Biochemist: Which surface of the target does this nanobody cover?

Structural biologist: The target is a winged helix-turn-helix domain-containing protein from an unclassified Nostoc. The nanobody covers one face of a helix and the neighboring strands. The structures are models, so every effect on binding is a prediction too.

Biochemist: Here is the target: MSWSLLQQNRKEKALLLESEQKRLQLVLLELIEQNAGRITVLQLAKKAEISTQLAKQYLDEKAKELNANFEVNEEGNVLYHFS

And the starting nanobody: QVQLVETGGGLVQPGGSLRLSCTASGFTISGKDMTWYRQAPGKQRELVAVISGYGGLTNYTDSVRGRFTISRDNTKNMVYLQMNSLKPEDTAVYYCNVLSSDSWGQGTQVTVSS

Predicted starting complex, target first:
Amino acid sequence: MSWSLLQQNRKEKALLLESEQKRLQLVLLELIEQNAGRITVLQLAKKAEISTQLAKQYLDEKAKELNANFEVNEEGNVLYHFS
Amino acid sequence: QVQLVETGGGLVQPGGSLRLSCTASGFTISGKDMTWYRQAPGKQRELVAVISGYGGLTNYTDSVRGRFTISRDNTKNMVYLQMNSLKPEDTAVYYCNVLSSDSWGQGTQVTVSS
């Protein structure tokens, strides 16, 4: 496999990741509007059609970035509050 | 095989400090939300602190906020609870767990008494 082809494959993979990040951000923003800022992992996983593990990681990182609250209810379920 | 072992409890005077440790074996804590709970005699087990699996987000019950600090070391597979300005009402058995797990270890006794 030539060096040029390896470079092209890395560039294509980076563009796909960027597109997926934009899609997830749009879905998250819609969920924030629809739920008064209160988001669960399951809601994102379902709406964005991604695994709960990926949704959890995304929400943890976005909650840190946007200074959202990380909350746990009495049943042990996680809730993110974006204000 | 899966095990969480709490250590670091003891007897301490009011205003004192303790650092609790939680060692996980049989699984990795990386990416998992980790918790400390406590149970005083005659009371229900209550959540004390939580740390997110990614990003290091934390939260605390109101009675310990500003006095207790949860932290984690994924490379050592350990969770910690730094407990400062201890009060008699902090007396309890402290348990570490993965969030939403119903499998509890033995815990570590913390007693705050003059």

Numbering runs sequentially along each chain, without an antibody scheme. What touches what?

Structural biologist: On the helix, the target's K56 forms a salt bridge with the binder's D33 in CDR1, while its Q57, D60, A63 and K64 meet CDR2. On the strands, its F70 and V72 offer a hydrophobic patch, and its G76 meets CDR3. This design is our first reference.

Biochemist: What does the substitution N59Y in CDR2 do?

Structural biologist: Predicted affinity rises sharply. The asparagine hydrogen-bonds to the backbone of the target's F70. Tyrosine instead lies along F70, E71 and V72 and bonds to the V72 backbone, so it probably wins by covering more of the strand while still satisfying a polar group. The binder's S100 loses its bond to the target's G76, but this mutant becomes the reference.

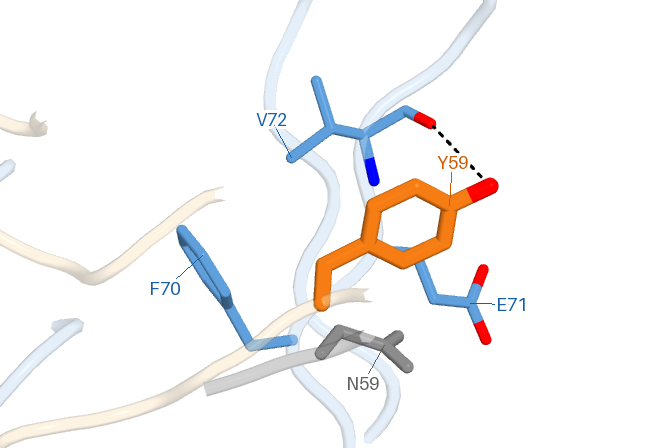
N59Y beside the target's F70, E71 and V72, with the old side chain gray, the new one orange and target residues blue. Here and below, any dashes link polar atoms that lie close in one sampled model; a bond that most other predictions lack is treated as absent in the text.

Biochemist: And G53S in CDR2 with L99T in CDR3?

Structural biologist: That mutant ranks far lower, with no reliable placement on the target. G53 only grazes the target's K56 and D60, and L99 rests against its G76. Serine may constrain the loop, or threonine may offer too little hydrophobic surface; the pair cannot tell us which.

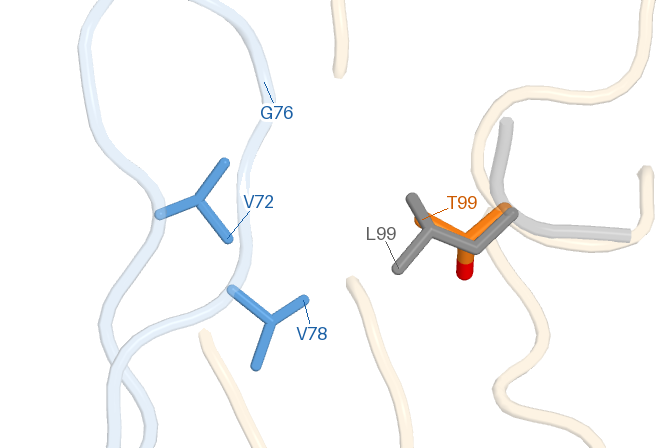
L99T with the target's V72, G76 and V78.

Biochemist: How about S52A and Y54T, both in CDR2?

Structural biologist: Predicted binding is much weaker, and the docking becomes uncertain. In the reference, S52 touches the target's F70, while Y54 lies against Q57 and D60 and bonds to D60 through its own backbone. The mutant gives up both a small hydroxyl side chain and a broad ring, and either could matter.

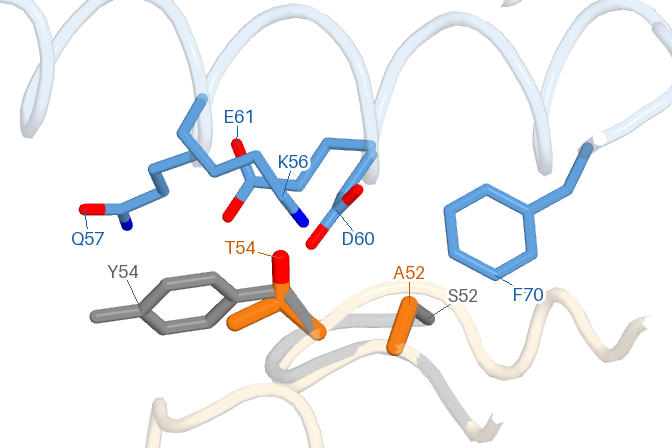
S52A and Y54T, overlaid on the reference pose, near the target's Q57, D60 and F70.

Biochemist: What about Y54N alone?

Structural biologist: It underperforms badly in silico, without a dependable binding mode. Asparagine could in principle keep the backbone bond to the target's D60, so the likely loss is the ring's coverage of Q57 and D60. Even polar helix residues have carbon-rich stretches for a ring to lie on.

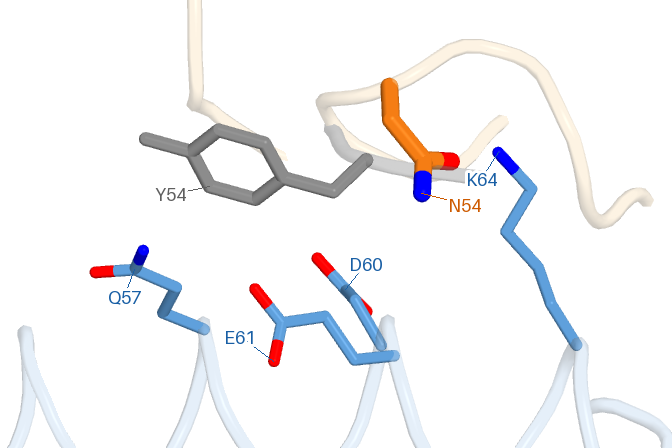
Y54N with the target's Q57, D60 and K64.

Biochemist: Suppose we combine Y54K with L57I, also in CDR2.

Structural biologist: Predicted affinity falls steeply, and the model cannot settle on a complex. Lysine might seem suited to the target's acidic D60, but it lacks the flat ring. L57 nestles among the target's D60, A63, K64 and F70, where isoleucine's earlier branch may fit poorly. Neither effect is isolated.

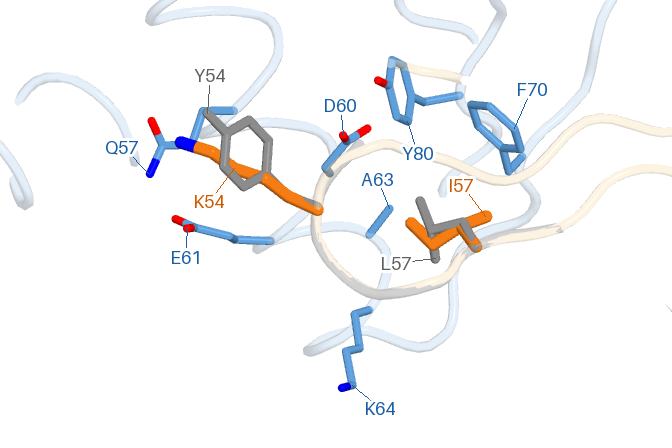
Y54K and L57I, overlaid on the reference pose, near the target's D60, K64 and F70.

Biochemist: What happens with Y54F plus S100N in CDR3?

Structural biologist: Predicted binding is improved, and both substitutions enter the reference. Phenylalanine keeps tyrosine's contacts with the target's Q57 and D60, backbone bond included, so the hydroxyl appears dispensable. Where serine only brushes the target's G76, the longer asparagine sits against it and hydrogen-bonds to its backbone. That is a plausible source of the gain, though the two changes come together.

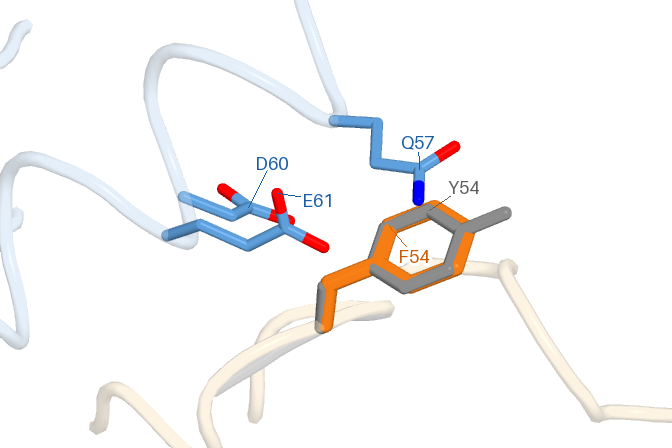
Y54F with the target's Q57, D60 and E61.

Biochemist: And L57F with L99D?

Structural biologist: This one ranks far below the reference and has no trustworthy pose. A rigid ring may crowd the space L57 fills between the target's helix and F70. Aspartate puts a charge where L99 meets the target's V72 and G76, which could also be costly.

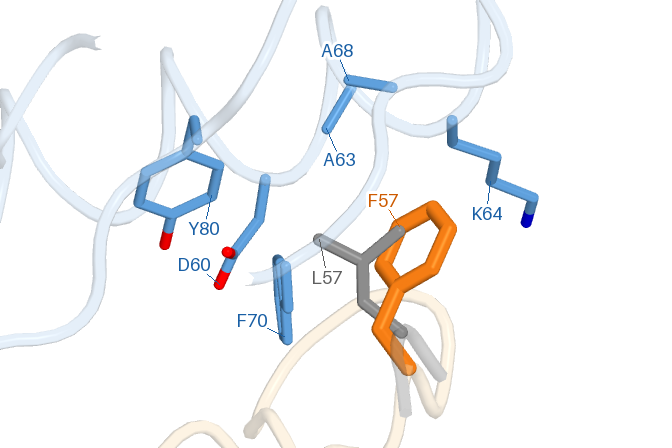
L57F among the target's D60, A63, K64 and F70.

Biochemist: What comes of K32Y in CDR1 with G55A in CDR2?

Structural biologist: The mutant outperforms the reference in silico and replaces it. Position 32 makes no lasting target contact as either residue. G55 only skims the target's K64, whereas alanine rests against D60 and K64 and bonds to D60 through its backbone. The binder's S52 also gains a hydrogen bond to D60, its F54 reaches the target's K56, and its D33 no longer sits near the like-charged D60. This suggests a better-seated CDR2, although Y32 could contribute indirectly.

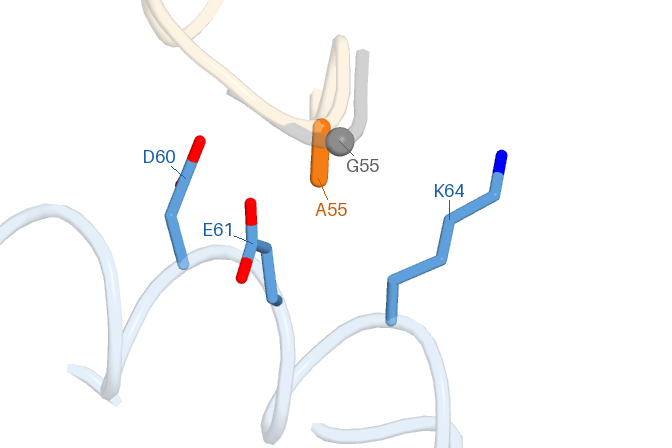
G55A with the target's D60, E61 and K64.

Biochemist: Take V50Q and Y59I, both in CDR2.

Structural biologist: Predicted binding is greatly reduced, leaving the nanobody's position unclear. V50 and Y59 both cover the target's F70 and V72. Glutamine brings a polar amide to that greasy patch, and isoleucine cannot make tyrosine's side-chain hydrogen bond. Either may be responsible.

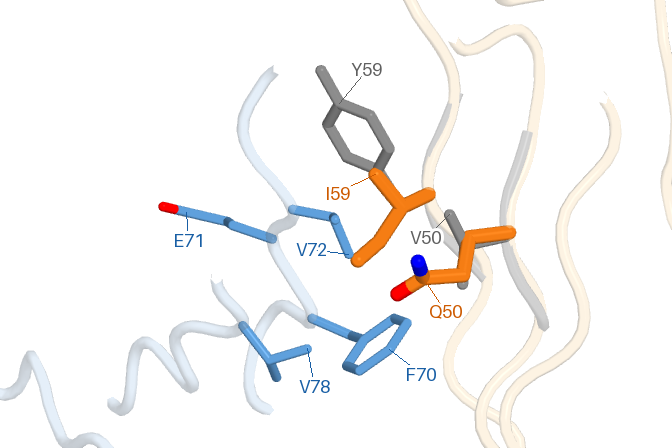
V50Q and Y59I, overlaid on the reference pose, near the target's F70, E71 and V72.

Biochemist: What about V50G with L57Y?

Structural biologist: There is a large fall in predicted affinity, and no convincing complex emerges. Glycine removes valine's cover over the target's F70 and V72. Tyrosine may be too bulky for the site of L57, which now touches the target's K64, F70 and Y80.

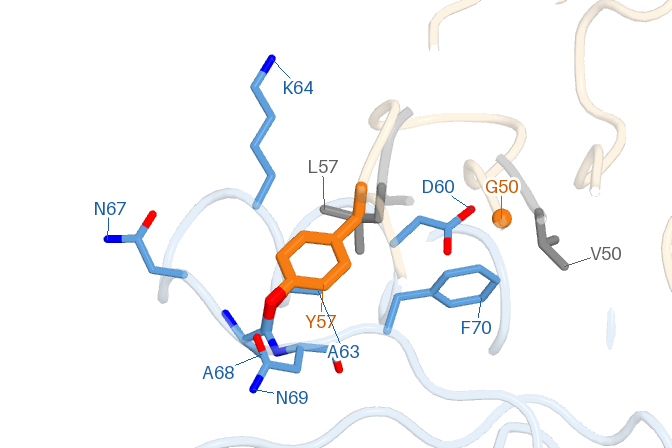
V50G and L57Y near the target's A63, K64 and F70.

Biochemist: And F54V together with Y59V?

Structural biologist: The pair ranks much lower, with its orientation unresolved. One ring lies across the target's K56, Q57 and D60, the other along its F70, E71 and V72. Valine is hydrophobic but presumably too short to stand in at one or both sites.

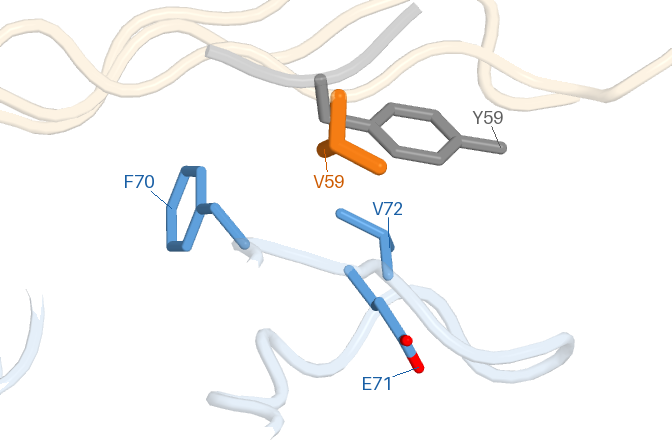
Y59V with the target's F70, E71 and V72.

Biochemist: How do A55I and L57A fare?

Structural biologist: Predicted binding is far weaker, and the fit to the target becomes doubtful. A55 is already close against the target's D60 and K64, so isoleucine may clash. Alanine at 57 would meanwhile leave a gap beside the target's F70 and Y80. We cannot separate the two.

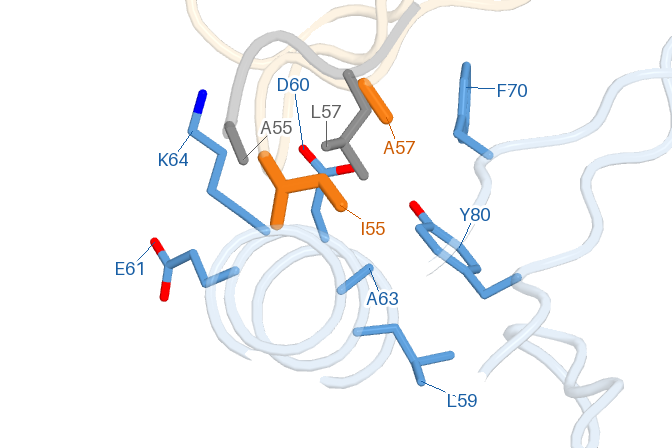
A55I and L57A, overlaid on the reference pose, near the target's D60, K64, F70 and Y80.

Biochemist: What does Y59M do by itself?

Structural biologist: It underperforms by a wide margin in silico and finds no secure placement. Methionine is long and hydrophobic, yet has neither a flat face for the target's strand nor a hydroxyl for the V72 backbone. Hydrophobicity alone seems insufficient here.

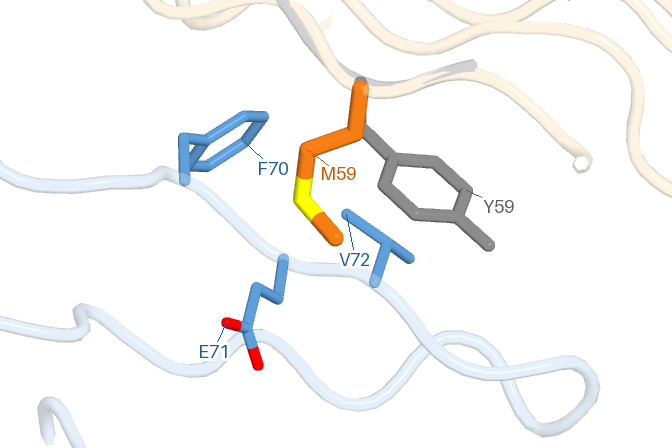
Y59M, overlaid on the reference pose, with the target's F70, E71 and V72.

Biochemist: And Y59N with N100G?

Structural biologist: Predicted affinity falls, though less drastically. N59 regains its bond to the target's F70 backbone but lacks the ring's wider contact, and G100 loses hold of the target's G76. The complex persists, unlike with methionine, hinting that a hydrogen bond to this strand helps anchor it.

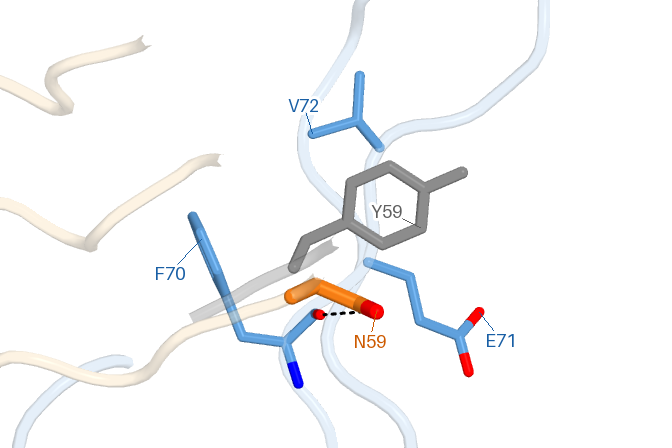
Y59N with the target's F70, E71 and V72.

Biochemist: What about D33L in CDR1?

Structural biologist: Predicted binding is severely reduced, with no well-defined arrangement of the partners. Leucine cannot form aspartate's salt bridge with the target's K56. As this is the only substitution, that charge pair looks important.

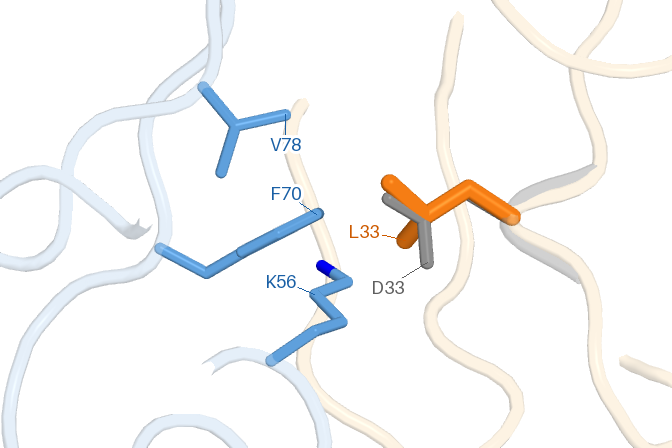
D33L, overlaid on the reference pose, with the target's K56, F70 and V78.

Biochemist: And L57Y combined with L99G?

Structural biologist: It ranks far lower, and the modeled docking is unreliable. Tyrosine may again crowd the space by the target's K64, F70 and Y80, while glycine strips away the side chain touching its V72 and G76. Their separate costs are unknown.

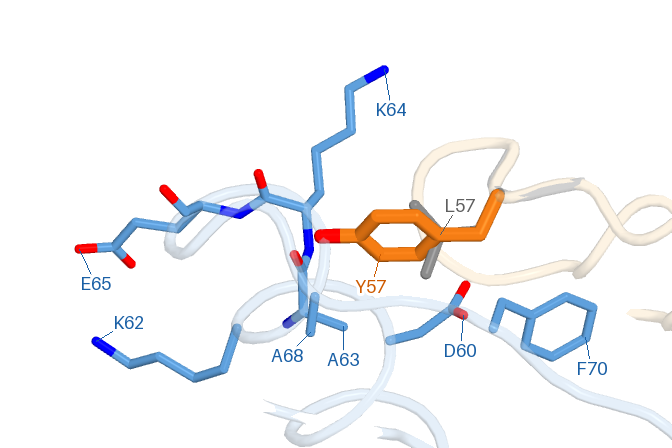
L57Y near the target's D60, A63, K64 and F70.

Biochemist: Which design comes out best overall?

Structural biologist: The one carrying K32Y, Y54F, G55A, N59Y and S100N. It ranks far above the start, with a confidently predicted interface.

Its sequence is: QVQLVETGGGLVQPGGSLRLSCTASGFTISGYDMTWYRQAPGKQRELVAVISGFAGLTYYTDSVRGRFTISRDNTKNMVYLQMNSLKPEDTAVYYCNVLNSDSWGQGTQVTVSS

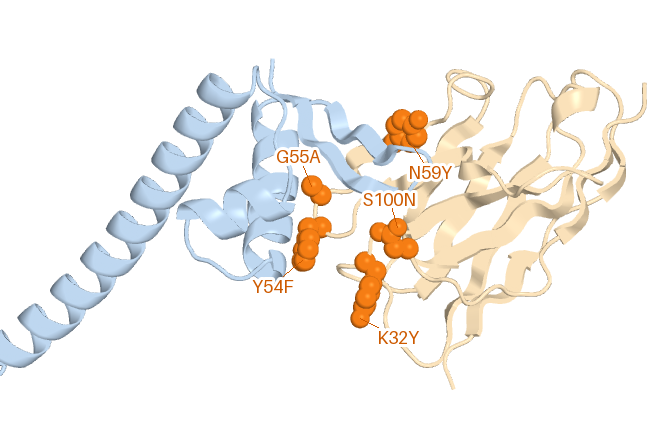
The final complex, with the target pale blue, the binder pale orange and side chains that differ from the start as orange spheres.

Biochemist: So what does this target want from a binder?

Structural biologist: Against the target's helix, the predictions favor an acidic residue at binder position 33 to pair with K56, an aromatic ring at 54, and small residues at 52 and 55 that hydrogen-bond to D60. Leucine at 57 bridges helix and strands. Over the target's F70 and V72, they favor tyrosine at 59, supported by hydrophobic V50, L99 and the framework's L47, while asparagine at 100 reaches the target's G76 backbone.

The clearest things to avoid are losing the charge at 33 and replacing the rings at 54 or 59. Every mutant altering V50, L57 or L99 also ranks far lower, but each carries a second substitution, so keeping those residues is a more tentative preference.